Side-chain requirements of a nanobody against a GntR-type helix-turn-helix protein

The target was an HTH gntR-type domain-containing protein from Desulfobacterales, and the sequence used may represent just one of its domains.

Target sequence: MELSLPKTLSDQISEYIVDKIVRMELEPGERILEQRIADELGVSRAPVREALRNVARTGLVEMVPRCGAHVRRITQKSIEGLCDVFILLFGHVVRR

Starting nanobody, 126 residues: QVQLVESGGGPVEAGGSLRLSCAASGRTTRPVWMAWFRQAPGKEREFLSVLHQNLDYTSIADSVKGRFTMSRDPAKITVYLQMNGLKPEDTAVYYCAATGKLDPDEISEPSAWDDWGQGTQVTVSS

A model of the two together, with the target as the first chain:
């Protein structure tokens, strides 16, 4: 429907997904299955996909081509910092 | 299959209020989407309001916005339609509908809804 709805279904699905991540019902590194979310909520995949893109913009989810959406692990800066320490200790050329 | 039973209809004077209830029961899991429609004599069914049982998502038709409010009982599979400022043109049979899956662009289409109650008559007198 082209009805003018005040809030989108995808916004509400985004909040649902964020809540599951915060509650660790979706764990870091876990793949988020679009169809499973759609079935749980009784919606089509399109608004779920839109919701996942929105959540990905916040940094909580990573959209991986052909592999789907995953809950993002601990920050990349933490990984980069660990790599810098390894370079200092071992003297090898390893970047990031 | 979900069985839906509406109640709370009846005669009311213009400017008055009514609260309709729709109780859902059945052997299946509770319905995900629930809605109110109405049908005036000689007219097609008109979408009024929709609610998602698991998301904080509701919508209400512009024609009744500000006068009608849809809500639910969090402890039961029961939805309500609070109707205020009733007018003679609100006279209709009011139906509760339910479905397990719905696309946003189908909300106002009666054919998108799997289960319907028998309806409750609301008659608004001048």

The site comprised helical target residues, including L9, Q12, Y16 and L41, and loop residues such as T8 and G42. Numbering ran sequentially along each chain, without an antibody scheme. All structures and binding changes came from computational assessment of predicted interfaces, not from measurement.

Initially, binder W33 in CDR1 lay against target L9 and hydrogen-bonded to the G42 backbone. From CDR2, H52, L55, D56 and Y57 together covered target T8, L9, Q12, Y16 and L41. From CDR3, K101 and L102 met target G42, and P104 met L9. Each design was compared with the baseline, the best binder up to that point. Swaps always refer to the binder.

The first design, V32A with D56P and T58E, showed essentially unchanged predicted binding. In CDR2, proline replaced the backbone hydrogen bond from position 56 to target Q12 with packing, while binder Y57 gained a backbone bond to Q12, perhaps compensating. A32 in CDR1 only grazed the target, and position 58 still made no lasting contact. The baseline stood.

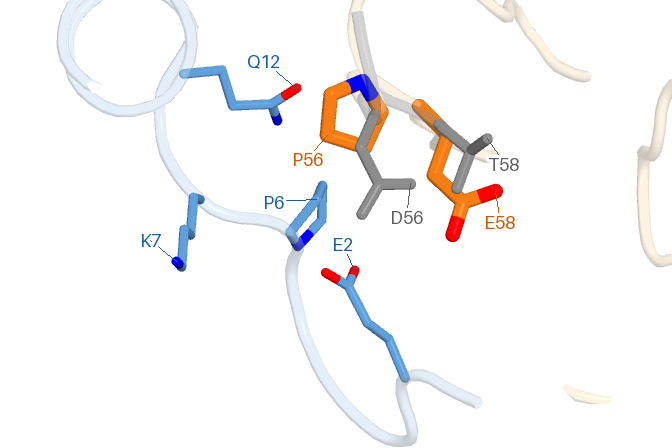
D56P and T58E near target K7 and Q12, with old side chains in gray, new ones in orange and target residues in blue. Throughout, dashed lines are the polar contacts of just the one model drawn; a bond that most other predictions lack is treated as absent in the text.

Y57H, K101D and D103N together were predicted to leave the binder far less able to bind. Y57 had covered target T8, L9 and Q12, K101 had rested on G42, and D103 had brushed S44. The variant could not be placed reliably, so the cost could not be divided among the smaller ring and the altered CDR3 charges.

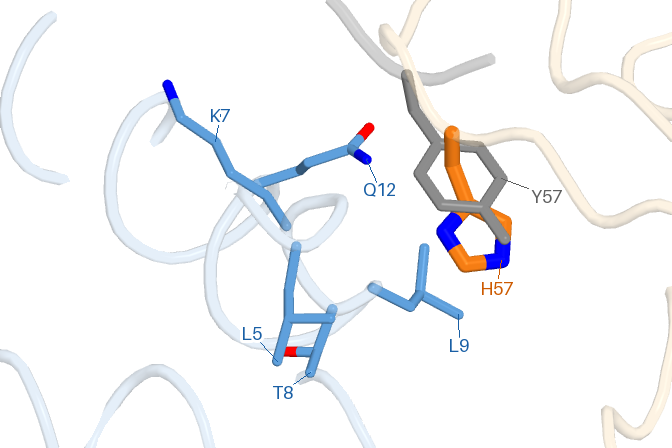
Y57H beside target T8, L9 and Q12.

For G100A, in CDR3, computed affinity was similar to the baseline. Both glycine and alanine made only glancing contact with target G42. The added methyl group was apparently tolerated without being useful, and it was not kept.

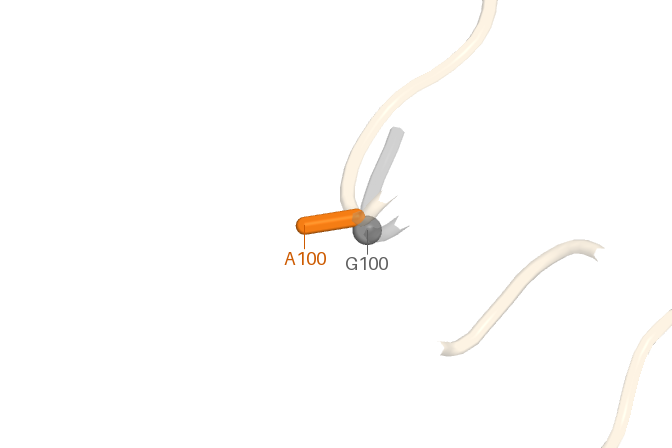
G100A, with no target residue near enough to be drawn.

When Y57W and D105Y were introduced, modelled binding held steady. Tryptophan preserved the packing on target T8, L9 and Q12 and added a hydrogen bond to the K7 backbone, while CDR3 position 105 remained uninvolved. Binder K101 also gained a salt bridge to target D39, and P104 reached P47. These extra contacts brought no net gain, and the baseline remained.

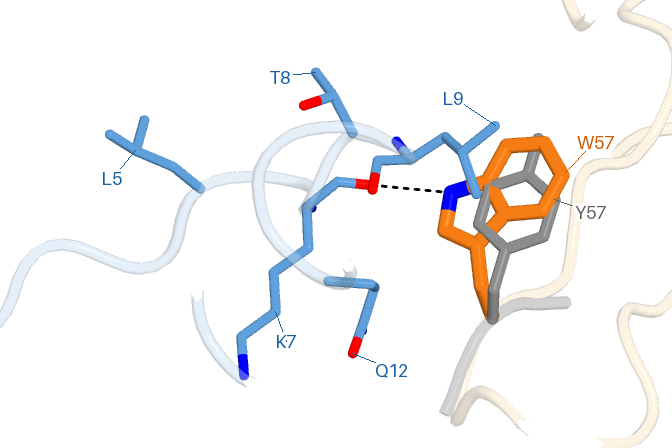
Y57W beside target K7, T8, L9 and Q12.

Applied together, Y57G, K101D and D103N were predicted to be highly detrimental. Glycine removed the ring that had covered target T8, L9 and Q12, and no dependable complex emerged. Because the Y57H design had shared both CDR3 swaps, those could have explained both losses, possibly by placing an acid near target D39.

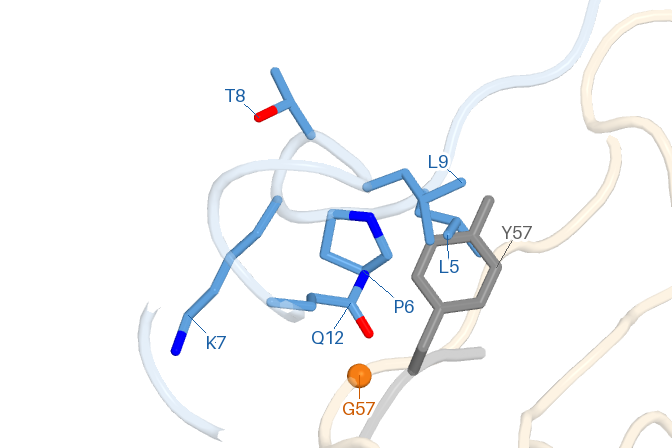
Y57G beside target T8, L9 and Q12.

Adding N54D and D56G in CDR2 was expected to make binding tighter, and this design became the baseline. Position 54 lost its faint contact with target E40, and position 56 exchanged its backbone hydrogen bond to Q12 for a marginal touch. The contacts did not explain the gain. Glycine may have eased the loop's conformation, but neither swap was tested alone.

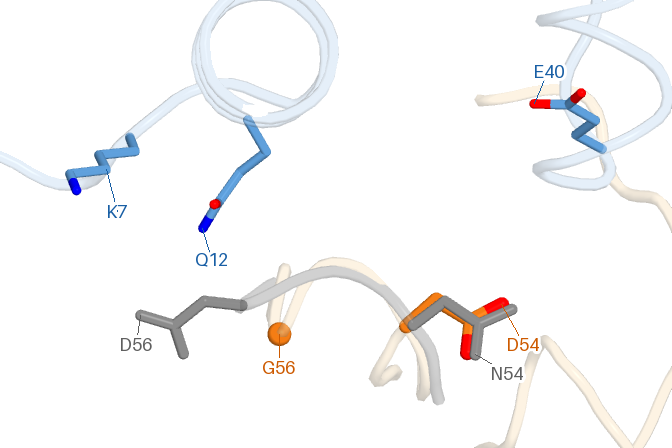
D56G and N54D with target K7, Q12 and E40.

The D54I variant showed improved predicted binding and became the next baseline. Aspartate had made no lasting contact, whereas isoleucine settled against target Y16 and L41. An aliphatic side chain plausibly suited these aromatic and nonpolar surfaces, and the swap also removed a negative charge near target E40.

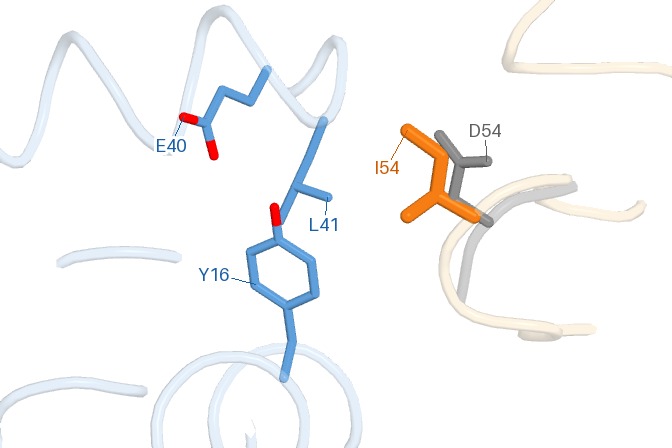
D54I beside target Y16, E40 and L41.

H52I with L102F was predicted to leave the binder much less able to bind. H52 had packed on target L41 and hydrogen-bonded to its backbone, while L102 had formed a main-chain bond with G42. The variant had no trustworthy placement. An isoleucine side chain cannot hydrogen-bond, and phenylalanine may have crowded the target loop, so either could have been responsible.

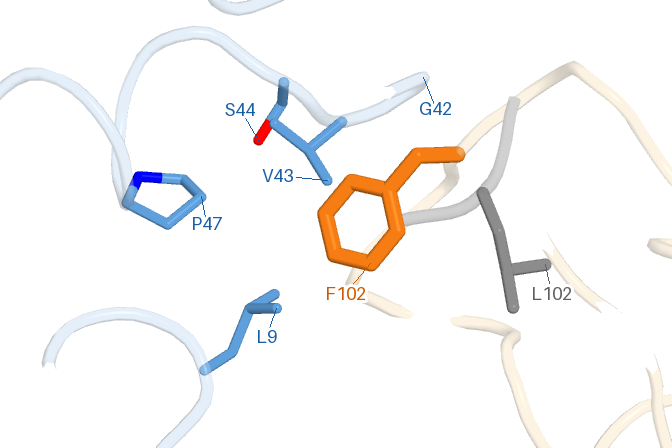
L102F near target G42, V43 and S44, with the variant overlaid on the earlier design's pose.

For V32A with I54K, computed affinity was about the same, and I54 was retained. A32 skimmed target L41 as valine had, and K54 still packed on Y16 and L41. Lysine's methylene chain probably stood in for isoleucine, suggesting that a charged tip was acceptable if the nonpolar contact survived.

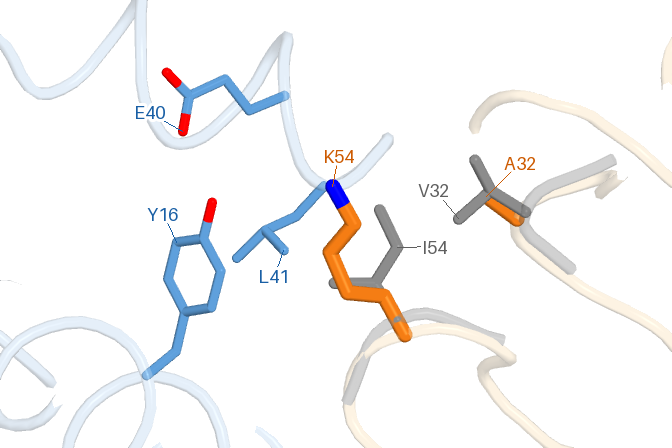
I54K and V32A with target Y16, E40 and L41.

When L55F and G56F were introduced, modelled binding declined sharply. In the baseline, L55 nestled among target Q12, I13, Y16 and L41, with G56 at the edge of Q12. The variant yielded no reliable arrangement. Adjacent phenyl rings may have overfilled the space or distorted CDR2, although their effects were not separated.

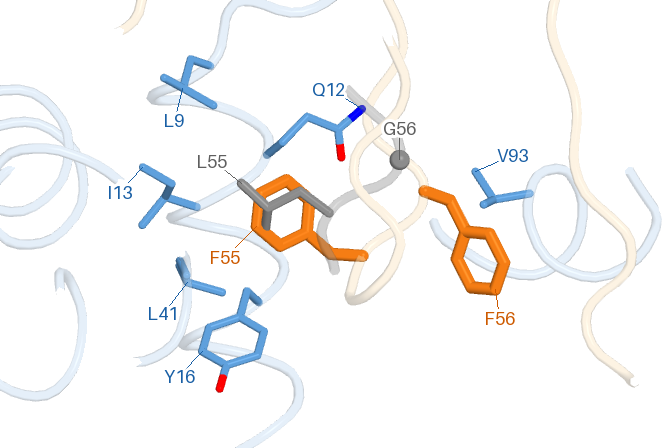
L55F and G56F with target Q12, I13, Y16 and L41.

The pair H52Y and T58R was likewise predicted to be very detrimental, and left the binding geometry uncertain. T58 had only brushed target Q12, whereas H52 both packed on and hydrogen-bonded to L41. Tyrosine may have been too long to reproduce that fit, though a cost from arginine could not be excluded.

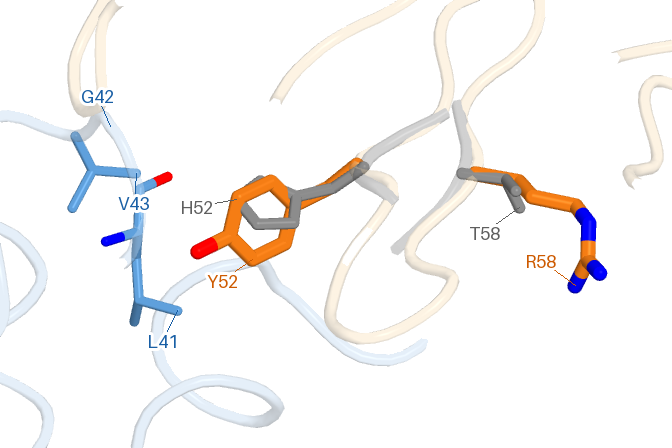
H52Y and T58R with target L41, G42 and V43, the variant being overlaid on the earlier design's pose.

Adding L55R and L102T was expected to make binding far weaker. Again no credible complex was obtained. Arginine put a long, charged side chain where leucine had met target I13, Y16 and L41, and the branching of threonine might have disturbed the main-chain bond to G42. Either could have contributed.

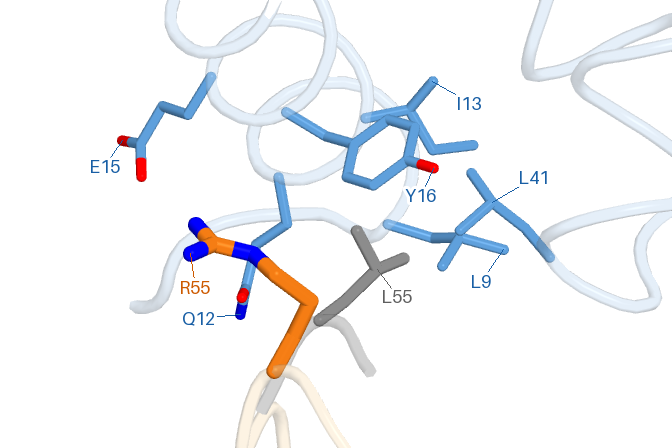
L55R near target Q12, I13, Y16 and L41, with the variant overlaid on the earlier design's pose.

The I54Y variant showed reduced predicted binding. Tyrosine gave up the packing on target Y16 and L41 and merely grazed E40, while binder L55 lost contact with I13. Since isoleucine and lysine had both fitted, the broad, rigid ring was the likely obstacle.

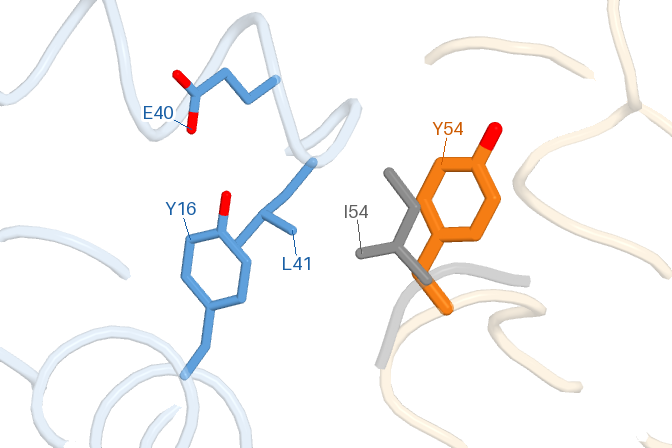
I54Y beside target Y16, E40 and L41.

W33D was predicted to leave the binder far less able to bind. Tryptophan had packed on target L9 and V43 and hydrogen-bonded to the G42 backbone, but aspartate scarcely reached G42. Binder I54 also lost target Y16, and L55 lost I13. New contacts from binder K101 to target V43 and S44, and a main-chain bond from L102 to S44, did not compensate. The indole ring thus appeared to support the wider interface.

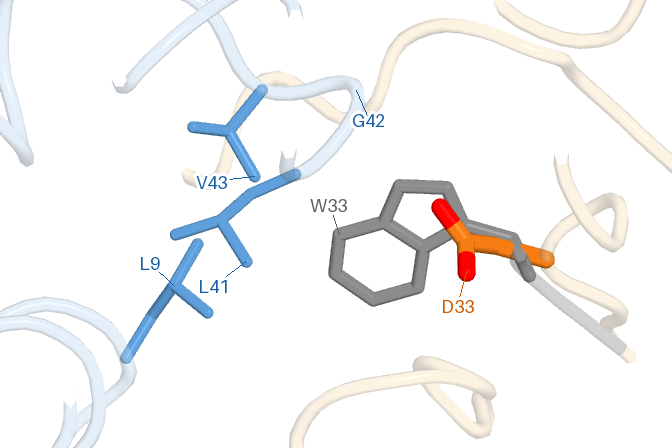
W33D beside target L9, L41, G42 and V43.

For G56W with Y57L, computed affinity was lower. W56 found no stable partner, and L57 kept only packing on target Q12, losing T8, L9 and the backbone bond. The binder shifted, bringing V32 onto target L41 but separating W33 from L9 and V43, and L55 from I13. Either the lost ring at 57 or the added bulk at 56 could have driven this movement.

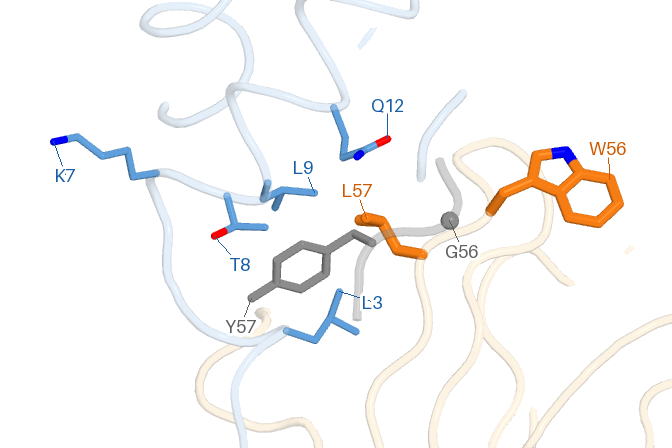
Y57L and G56W with target K7, T8, L9 and Q12.

When V32S, K101F and P104E were introduced, modelled binding improved, and the swaps were kept. Where lysine had packed only on target G42, F101 extended across G42, V43 and S44. S32 remained peripheral, and E104 packed on L9 as proline had. The ring's broader coverage was the most plausible explanation, although no variant isolated it.

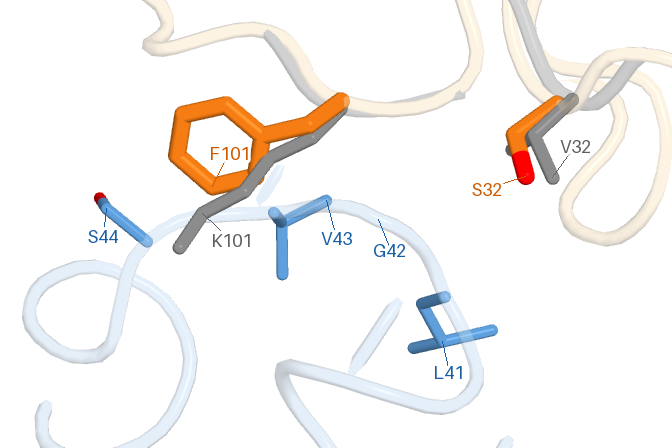
K101F and V32S with target L41, G42, V43 and S44.

This last design was the best overall, carrying V32S, N54I, D56G, K101F and P104E relative to the start. Its interface was modelled with confidence, and its predicted binding was far better than that of the starting nanobody.

Final sequence: QVQLVESGGGPVEAGGSLRLSCAASGRTTRPSWMAWFRQAPGKEREFLSVLHQILGYTSIADSVKGRFTMSRDPAKITVYLQMNGLKPEDTAVYYCAATGFLDEDEISEPSAWDDWGQGTQVTVSS

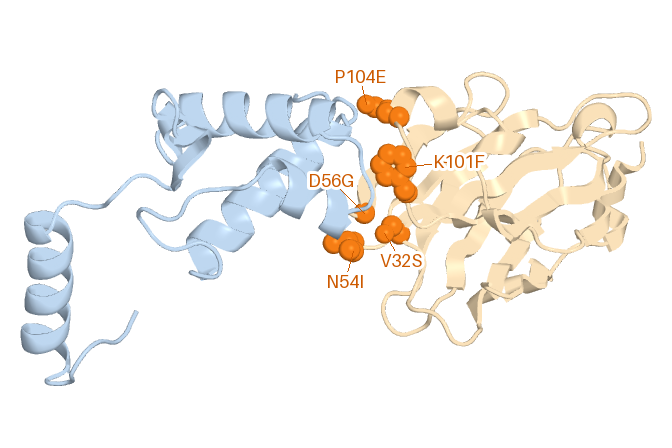
The final complex, with the target in pale blue, the binder in pale orange and side chains differing from the start as orange spheres.

Overall, the predictions favored nonpolar packing combined with hydrogen bonds to the target backbone at L41 and G42. The clearest evidence supported tryptophan at binder position 33, against target L9, V43 and G42, and an aliphatic side chain such as isoleucine at 54, against Y16 and L41. Combined swaps less directly supported retaining H52 at target L41, L55 among Q12, I13, Y16 and L41, and L102 at G42. They also favored a large aromatic residue at 57 over target T8, L9 and Q12, glycine at 56, and phenylalanine at 101 over G42 to S44. Peripheral positions 32, 100 and 105 tolerated the swaps tried. The predictions argued against aspartate at 33 and tyrosine at 54 and, more tentatively, against bulky rings at 56, bulk or charge at 55, and an acid at 101.